# Side-chain swaps in a nanobody against a DUF1840 protein

The target is a DUF1840 domain-containing protein from Pseudomonadota.

Target sequence: MLVIFKSKAGGDIIMFEENAKQILDLLNKDTDKGIITAEQTADAIVKLENEIERRKMIEAQEKAERERIEKEEREKKEKEEEEEGKDPKDDRKKEVTRPEPPVSFSARTYPFMQLLKAANKKKKDIYWGVQT

Starting nanobody, numbered sequentially rather than by an antibody scheme: EVQLLESGGGEVQPGGSLRLSCAASGFTFSSYYMSWYRQAPGKQREWVSTILTDGKTYYAESVKGRFTISRDNAKNTLYLQMSSLRAEDTAVYYCATQKPDYLTLHPAFMMYWGQGTLVTVKP

A model of the two together, with the target as the first chain:
Amino acid sequence: MLVIFKSKAGGDIIMFEENAKQILDLLNKDTDKGIITAEQTADAIVKLENEIERRKMIEAQEKAERERIEKEEREKKEKEEEEEGKDPKDDRKKEVTRPEPPVSFSARTYPFMQLLKAANKKKKDIYWGVQT
Amino acid sequence: EVQLLESGGGEVQPGGSLRLSCAASGFTFSSYYMSWYRQAPGKQREWVSTILTDGKTYYAESVKGRFTISRDNAKNTLYLQMSSLRAEDTAVYYCATQKPDYLTLHPAFMMYWGQGTLVTVKP
């Protein structure tokens, strides 16, 4: 399900419901349809900026834990290879299995933050509805 | 090296039809969301349609019921079947690709863009 945000201040922002709900719950808005008036945009910007900062702390903790686990797995593999002899192909497998980091909340919300700021500057409303 | 190459644009009368293609290479096509965007002269680039990795489709309200997006993962090709064309559909049409993990369909999140194909609906 997509949530489509529209404003005369900028282009459409198209979010999957999961992402839209994280933002709209923060702003005490319904996901199915609603409006952020021009007058409400300043408060919405502050709330979203605070949440981005809060989530950066959580994401940094999660990144550090993933790196600790990767290090432990790499060290375990190196011990096993020392005991049984080294295979160069096994070294390449370690590099290939490194997981990509998840996309940050700040990155996912960046287009919406820009729309909020434009709406605040241009004194325009933001409204939305869902598409199934 | 990644390449997205659109084709199938041209001139058409109102009410007419066109089929756009986007040939993709250099990445794992089946793992990406694929989108069509369009840009009319003097306007911002506008979302038209997206097809997900599981085949689910979404459309801008202005084109819903008239345009059909599809993909052929065996041929690494994205399609847009356009029918009941109107003057306001005149634009350069771009294909674009994005990983699923952004949870937002936006030009800033598209990893790769095609060069575009022009569609002109004559009065």
């Amino acid at each position: 399900m997509l949530v489509i945000f529209k404003s005369k201040a900028g282009g459409d922002i198209i979010m999957f419901e999961e992402n839209a709900k994280q933002i709209l719950d923060l702003l005490n808005k319904d996901t199915d349809k609603g409006i952020i008036t021009a007058e409400q945009t300043a408060d919405a910007i502050v709330k979203l900026e605070n949440e981005i900062e809060r989530r950066k702390m959580i994401e940094a903790q999660e990144k550090a834990e993933r790196e600790r686990i990767e290090k432990e797995e790499r060290e375990k593999k190196e011990k096993e290879e020392e005991e049984e002899g080294k295979d160069p192909k096994d070294d390449r497998k370690k590099e290939v299995t490194r997981p990509e980091p998840p996309v940050s909340f700040s990155a996912r919300t960046y287009p919406f933050m820009q729309l909020l700021k434009a709406a605040n500057k241009k004194k325009k409303d933001i409204y939305w509805g869902v598409q199934t | 090296e990644v390449q997205l190459l659109e084709s199938g644009g041209g001139e058409v009368q109102p009410g007419g039809s066109l089929r756009l293609s986007c040939a993709a290479s250099g990445f794992t096509f089946s793992s990406y969301y694929m989108s069509w965007y369009r840009q009319a002269p003097g306007k911002q680039r506008e979302w038209v349609s997206t097809i997900l990795t599981d085949g689910k489709t979404y459309y801008a309200e202005s084109v819903k019921g008239r345009f059909t997006i599809s993909r052929d993962n065996a041929k690494n090709t994205l399609y847009l079947q356009m029918s009941s064309l109107r003057a306001e559909d005149t634009a350069v049409y771009y294909c674009a690709t994005q990983k699923p993990d952004y949870l937002t369909l936006h030009p800033a999140f598209m990893m790769y863009w095609g060069q575009g194909t022009l569609v002109t609906v004559k009065p």

All structures and binding outcomes here are predictions, untested by experiment.

## CDR1 and CDR2

Trial 1 makes the binder swaps p.Tyr33Asn and p.Tyr59Lys. Tyr33 rests on target Phe16, and Tyr59's backbone hydrogen-bonds to target Gln131. If built, would this variant beat the starting design?

Result: Probably not; it is predicted to fall far short. No reliable binding arrangement emerges, and neither swap can be blamed alone.

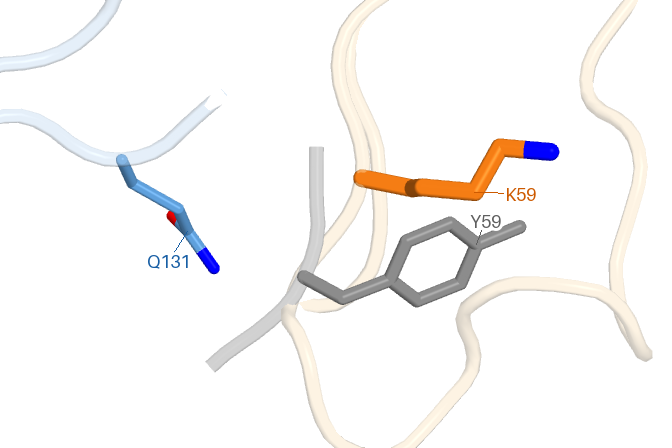
The p.Tyr59Lys swap near target Gln131, with the old side chain gray, the new one orange and the target blue. Each close-up shows one of several predicted models, with close polar atoms joined by dashes; the text counts only contacts that most of the models share.

## CDR3

Trial 2 makes p.Lys99Arg, where the binder's lysine forms a salt bridge with target Glu100. Does it enhance binding?

Result: Yes, predicted binding improves, making this the best design so far. Arg99 keeps the bridge and adds a hydrogen bond to target Pro101's backbone, probably because its broad guanidinium group can reach both partners.

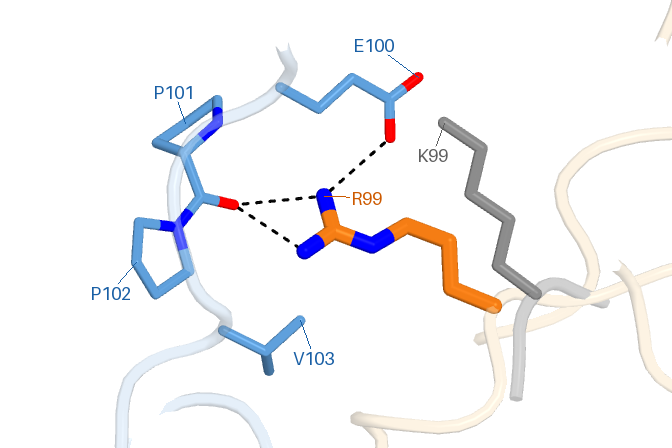
The p.Lys99Arg swap beside target Glu100 and Pro101.

Trial 3 combines p.Leu103Gly and p.Thr104Ile. Binder Leu103 shares a backbone hydrogen bond with target Phe16 and touches target Glu18, Asn19 and Arg108. Binder Thr104 hydrogen-bonds to target Asn19 and Arg108's backbone. Which way does binding move?

Result: Predicted binding stays about flat, so neither swap is kept. Gly103 retains only the backbone bond, while Ile104 meets target Pro111. New nonpolar packing may offset the lost contacts.

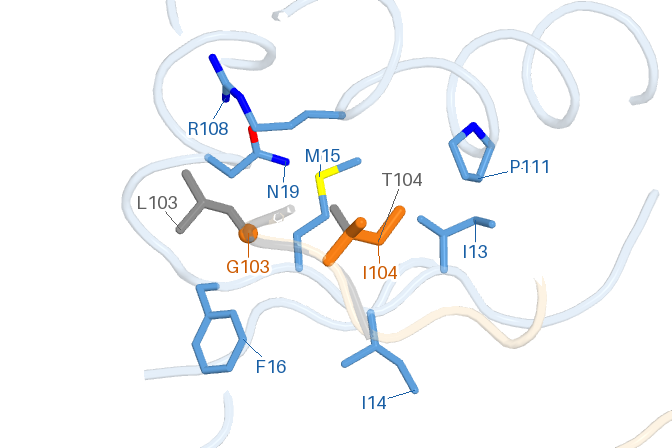
Swaps p.Leu103Gly and p.Thr104Ile near target Phe16, Asn19 and Pro111.

## CDR2 at the target's N-terminus, and CDR3

Trial 4 makes p.Tyr58Glu, p.Tyr59Gln and p.Thr104Val. Binder Tyr58 hydrogen-bonds to target Met1's backbone and lies against target Met1, Leu2 and Phe16. Tyr59 bonds to target Gln131, and Thr104 to target Asn19 and Arg108. Would the variant outcompete the best design so far?

Result: No, it is expected to lose heavily. It finds no dependable placement, leaving the cause open.

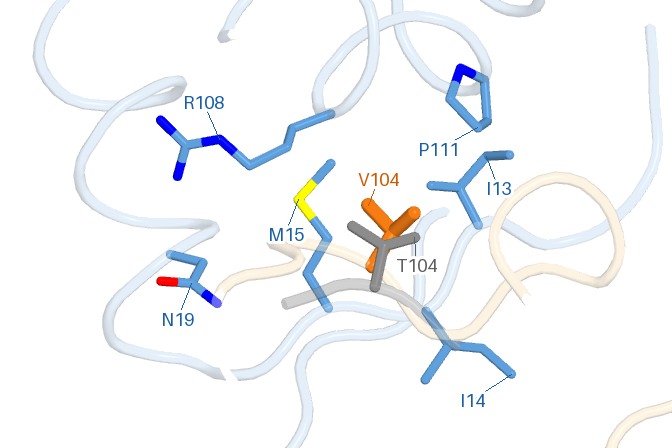
The p.Thr104Val swap near target Asn19 and Arg108.

Trial 5 makes p.Tyr58Arg alone, replacing the ring against target Met1, Leu2 and Phe16. Which binds more strongly, this variant or the best design so far?

Result: The best design so far, by a wide predicted margin. No convincing complex forms, perhaps because a long, charged side chain suits this nonpolar patch poorly.

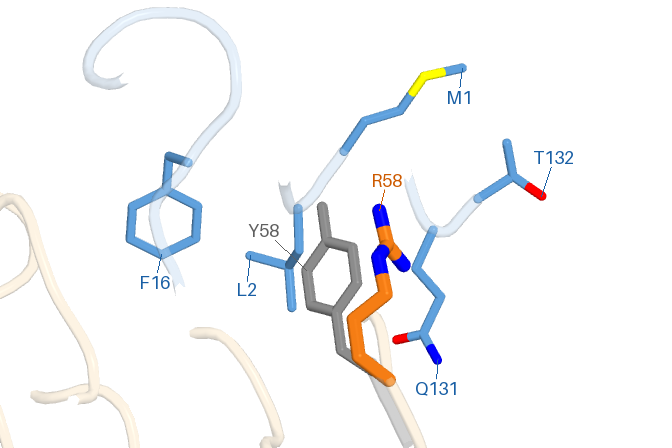
The p.Tyr58Arg swap beside target Met1, Leu2 and Phe16.

## The loops around target Phe16 and Val103

Trial 6 makes p.Leu103Tyr, where the binder's leucine touches target Glu18, Asn19 and Arg108. Does the nanobody bind better?

Result: No, predicted binding is worse. Tyr103 keeps the backbone bond to target Phe16 but leaves target Glu18, while binder Lys64 gains a bond to target Thr132's backbone. The bulkier ring may fit awkwardly.

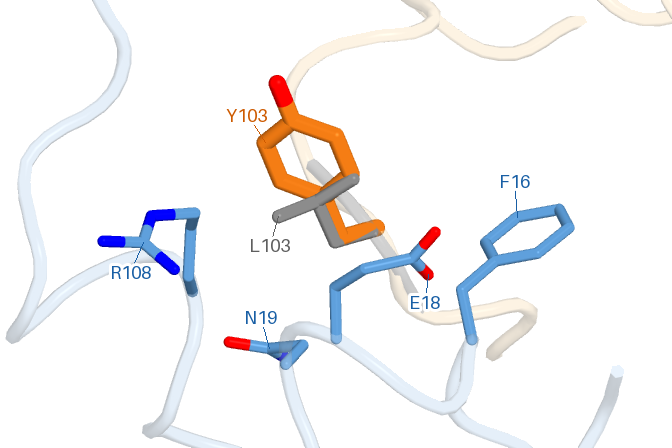
The p.Leu103Tyr swap among target Glu18, Asn19 and Arg108.

Trial 7 combines p.Tyr33Phe, p.Tyr58Pro and p.Tyr59His. Binder Tyr33 touches target Phe16, Tyr58 covers target Met1, Leu2 and Phe16, and Tyr59 bonds to target Gln131. If built, would it beat the best design so far?

Result: Probably not; they are predicted to be about even, and the variant is set aside. Phe33 and His59 preserve their positions' contacts, but Pro58 touches only target Leu2. Binder Trp47 and Leu105 leave that leucine, and Arg99 loses its bond to target Pro101. The contacts do not explain why these losses are tolerated.

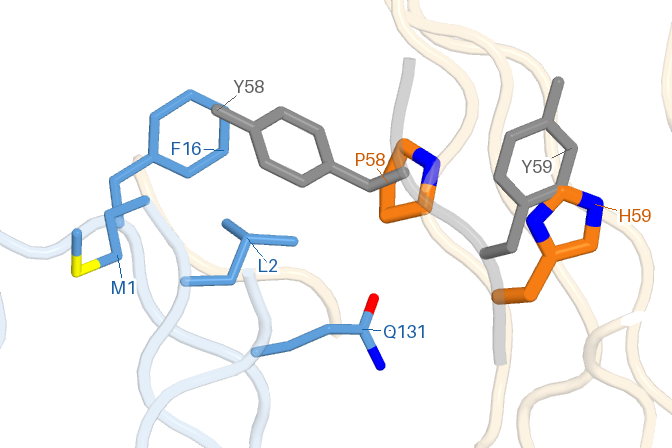
Swaps p.Tyr58Pro and p.Tyr59His near target Leu2 and Gln131.

Trial 8 makes p.Tyr58Leu, p.Asp101Tyr and p.Tyr102Phe. Binder Tyr58 covers the patch around target Met1, while Asp101 and Tyr102 touch target Val103. Does this enhance binding?

Result: No, it sharply reduces predicted binding. Without a trustworthy complex, the three effects cannot be separated.

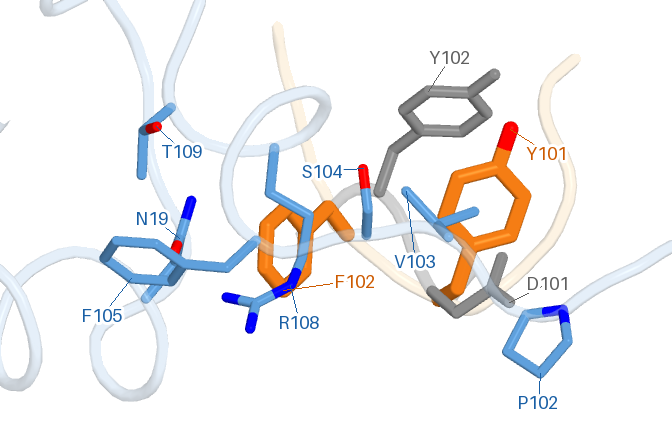
Swaps p.Asp101Tyr and p.Tyr102Phe, overlaid on the earlier design's pose, near target Val103 and Arg108.

Trial 9 pairs p.Tyr102Phe with p.Leu103Tyr. The old tyrosine touches target Val103, and the leucine target Glu18, Asn19 and Arg108. Which way does binding move?

Result: Steeply downward, in the prediction. Phe102 stays on target Val103, while Tyr103 reaches further target residues, including Met15, Ile23 and Phe105, and hydrogen-bonds to Gln22. Binder Thr104 loses its hydrogen bonds and Tyr58 leaves target Phe16, suggesting that accommodating the new ring disturbs other contacts.

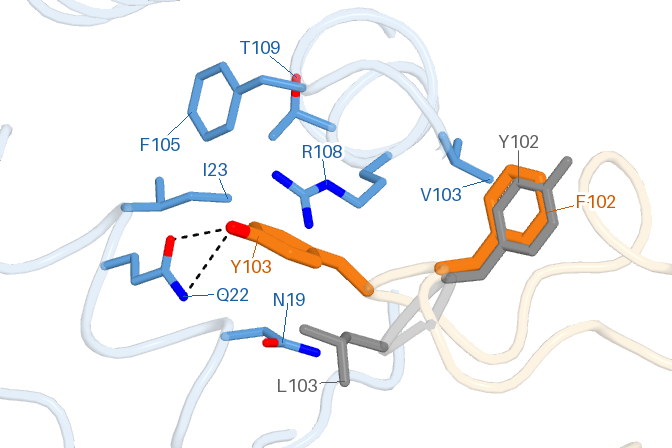
Swaps p.Tyr102Phe and p.Leu103Tyr near target Gln22, Val103 and Phe105.

Trial 10 makes p.Tyr33Leu and p.Arg99Lys. Binder Tyr33 touches target Phe16, and Arg99 holds target Glu100 and Pro101. Would this outcompete the best design so far?

Result: No, it is expected to lose. Leu33 still meets target Phe16, but Lys99 keeps only the salt bridge. Undoing trial 2 probably explains at least part of the decline.

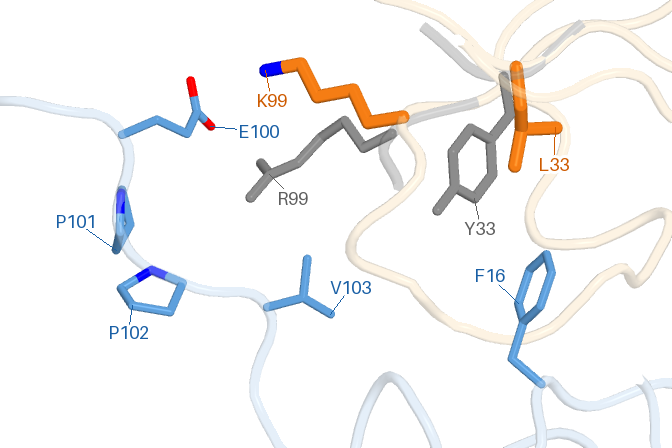
Swaps p.Tyr33Leu and p.Arg99Lys near target Phe16, Glu100 and Pro101.

Trial 11 combines p.Tyr58Gln, p.Asp101Tyr and p.Met111Lys. Binder Tyr58 covers target Met1, Leu2 and Phe16, Asp101 touches target Val103, and Met111 has no lasting target contact. Which ranks higher, this or the best design so far?

Result: The best design so far is predicted to bind far more strongly. The variant has no settled placement. Like trial 8, it replaces both Tyr58 and Asp101, so either could contribute.

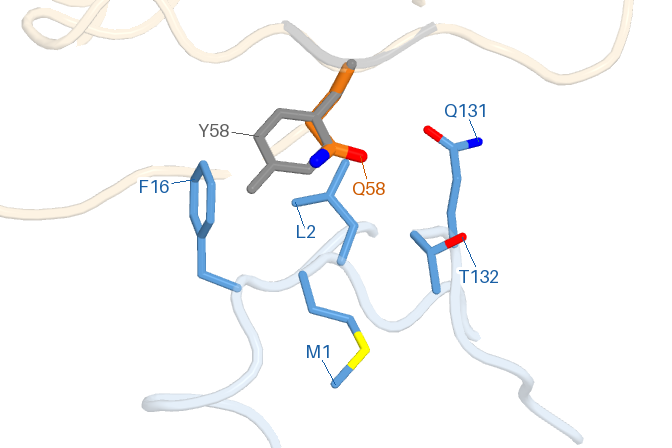
The p.Tyr58Gln swap, overlaid on the earlier design's pose, near target Met1 and Leu2.

Trial 12 makes p.Tyr32Asn, p.Leu105Trp and p.Met111Arg. Binder Leu105 nestles against target Leu2, Ile14 and Phe16 and bonds backbone to backbone with that isoleucine; the other two make no persistent contact. Is binding better?

Result: No, it is predicted to be worse. Trp105 keeps those contacts, Asn32 and Arg111 add none, and binder Lys64 bonds to target Thr132. However, binder Tyr33 leaves target Phe16 and Tyr58 leaves target Met1, possibly crowded out by the large indole.

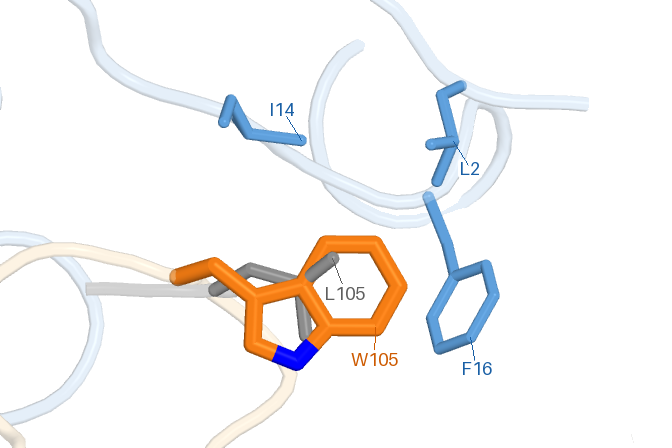
The p.Leu105Trp swap against target Leu2, Ile14 and Phe16.

## CDR3 along target Glu100 to Pro111

Trial 13 makes p.Phe109Met, where the binder's ring rests on target Pro111. If built, would it beat the best design so far?

Result: Probably not; it is predicted to fall short. Met109 still touches target Pro111, while binder Leu103 trades packing against target Arg108 for Phe16. These shifts offer no clear explanation.

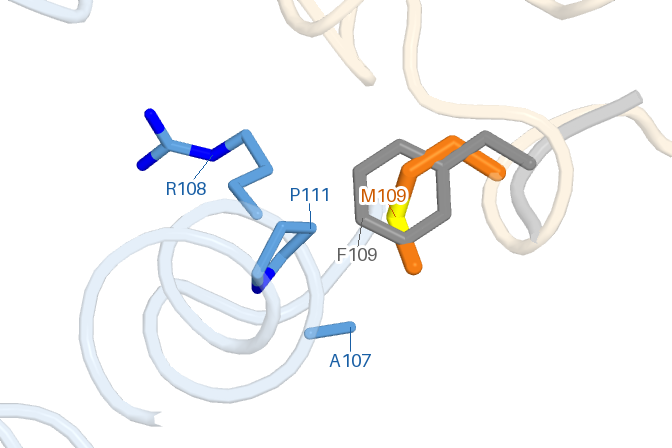
The p.Phe109Met swap beside target Ala107, Arg108 and Pro111.

Trial 14 pairs p.Arg99His with p.Leu103Gly. The arginine holds target Glu100 and Pro101, and the leucine touches target Glu18, Asn19 and Arg108. Does this enhance binding?

Result: No, it reduces predicted binding. His99 makes no lasting contact. Gly103's backbone bonds to target Phe16 and Asn19, while binder Thr104 loses its bond to that asparagine. The missing salt bridge is the likeliest cost, since histidine is shorter and mostly neutral.

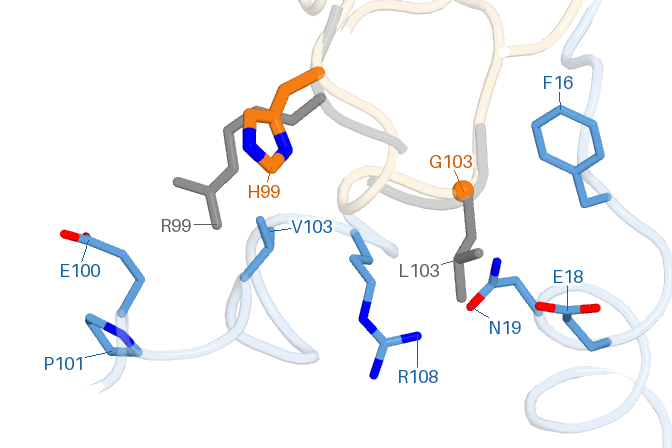
Swaps p.Arg99His and p.Leu103Gly near target Phe16, Asn19 and Glu100.

Trial 15 combines p.Tyr102Phe, p.Thr104Ile and p.Ala108Ile. Binder Tyr102 touches target Val103, Thr104 hydrogen-bonds to target Asn19 and Arg108, and Ala108 has no steady partner. Which way does binding move?

Result: Upward, in the prediction, and all three swaps join Arg99 in the best design so far. Phe102 stays on target Val103, Ile104 meets target Met15 and Pro111, and Ile108 grazes target Tyr110 and Pro111. Nonpolar cover over this helix may help, though no swap earns the credit alone.

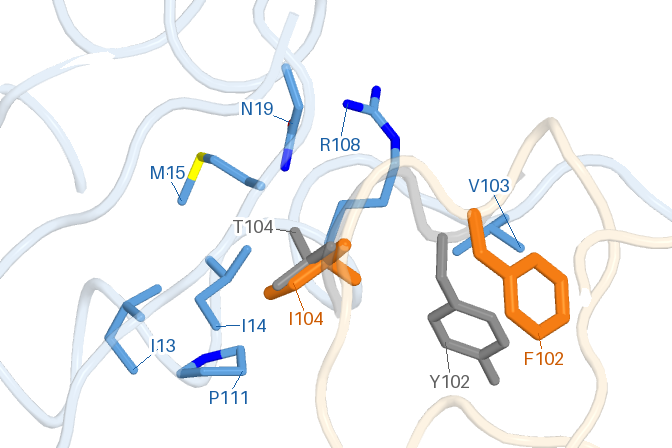
Swaps p.Tyr102Phe and p.Thr104Ile near target Met15, Val103 and Pro111.

Trial 16 makes p.Leu103Gly and p.Phe109Ala. Binder Leu103 now touches target Phe16, Glu18, Asn19 and Arg108, and Phe109 touches target Ala107 and Pro111. Would this outcompete the best design so far?

Result: Yes, it is expected to, and both swaps are kept. Gly103 retains only its backbone bond to target Phe16, and Ala109 loses contact. Meanwhile, binder Arg99 reaches target Val103, and binder Asp101 hydrogen-bonds to that valine's backbone. Less bulk may let the loop settle more closely.

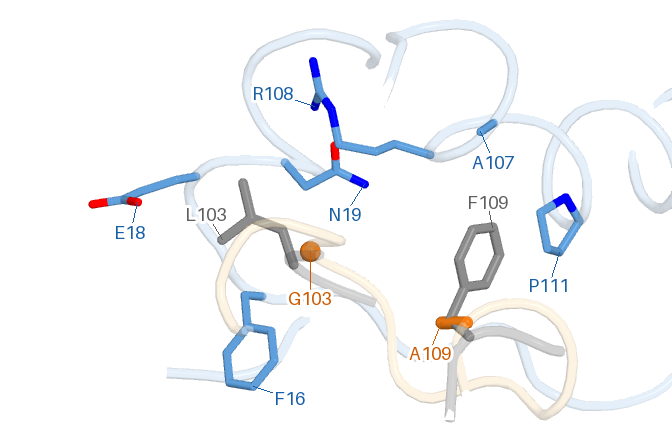
Swaps p.Leu103Gly and p.Phe109Ala near target Phe16, Ala107 and Pro111.

Trial 17 makes p.Ile104Thr, p.Ile108Ala and p.Met111Ser. Both binder isoleucines touch target Pro111, Ile108 also meets target Tyr110, and Met111 has no steady partner. Which binds more strongly, this or the best design so far?

Result: The best design so far is predicted to be stronger. Thr104 bonds to target Ile14's backbone, while Ala108 and Ser111 make no lasting contact. The new bond apparently cannot replace the lost nonpolar packing.

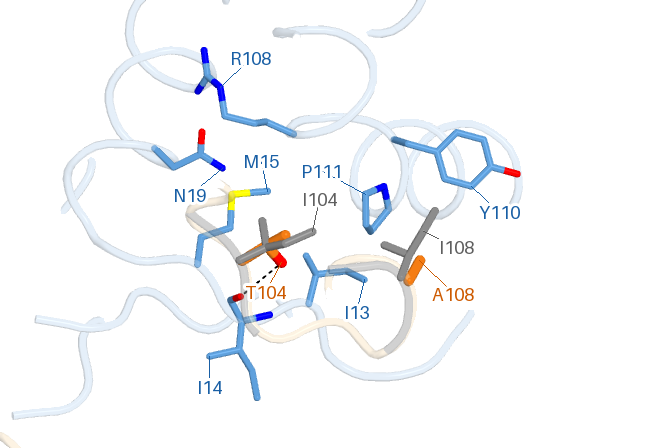
Swaps p.Ile104Thr and p.Ile108Ala near target Ile14, Tyr110 and Pro111.

Trial 18 combines p.Tyr59Thr, p.Asp101Lys and p.Phe102Tyr. Binder Tyr59 bonds to target Gln131, Asp101 bonds to target Val103, and Phe102 touches target Val103, Ala107 and Arg108. Is binding better?

Result: No, it is predicted to be far worse. Thr59 only brushes target Gln131, Lys101 loses contact, and Tyr102 keeps only target Val103. Lysine's side chain cannot accept a hydrogen bond as aspartate's does, which may contribute, but all three positions lose something.

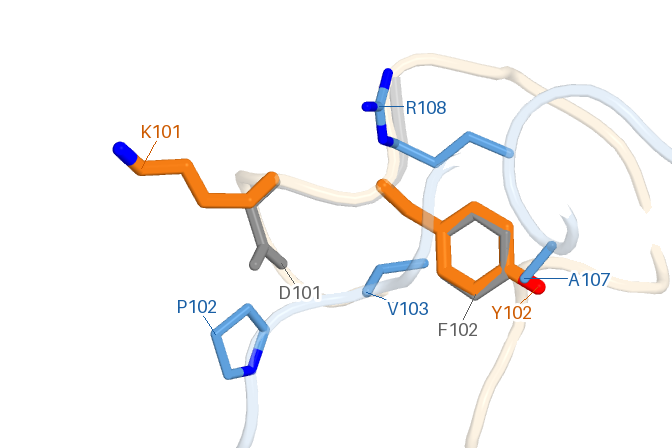
Swaps p.Asp101Lys and p.Phe102Tyr near target Val103, Ala107 and Arg108.

## The whole interface

The overall best design comes from trial 16 and carries p.Lys99Arg, p.Tyr102Phe, p.Leu103Gly, p.Thr104Ile, p.Ala108Ile and p.Phe109Ala. It is predicted to bind far better than the start, with a confidently modelled interface.

Final sequence: EVQLLESGGGEVQPGGSLRLSCAASGFTFSSYYMSWYRQAPGKQREWVSTILTDGKTYYAESVKGRFTISRDNAKNTLYLQMSSLRAEDTAVYYCATQRPDFGILHPIAMMYWGQGTLVTVKP

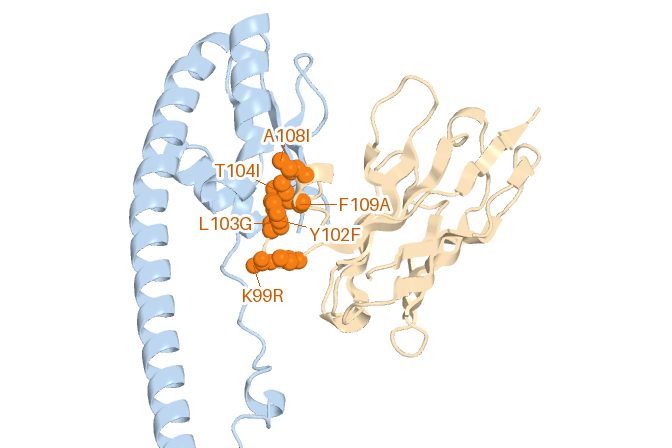
The final complex, with the target pale blue, the binder pale orange and changed side chains as orange spheres.

What does this target want from a binder?

The predictions favor aromatic and aliphatic cover over target Leu2, Ile14 and Phe16, supplied by binder Tyr33, Trp47, Leu52, Tyr58 and Leu105. The backbones of binder residues 59, 103 and 105 add hydrogen bonds to target Gln131, Phe16 and Ile14, respectively.

Along target Glu100 to Val103, they favor binder Arg99 for its salt bridge and backbone bond, with Asp101 and Phe102 alongside. Near target Pro111, they favor nonpolar binder Ile104 and Ile108 beside His106. Small residues at binder positions 103 and 109 help as a pair in that setting. Only Arg99's gain is isolated by a single swap.

The predictions disfavor binder Arg58, Tyr103 and Met109 individually, and Trp105, His99 and replacements of Asp101 within combinations. Tyr58 is safest left alone, since every variant replacing it fares far worse except the one with proline.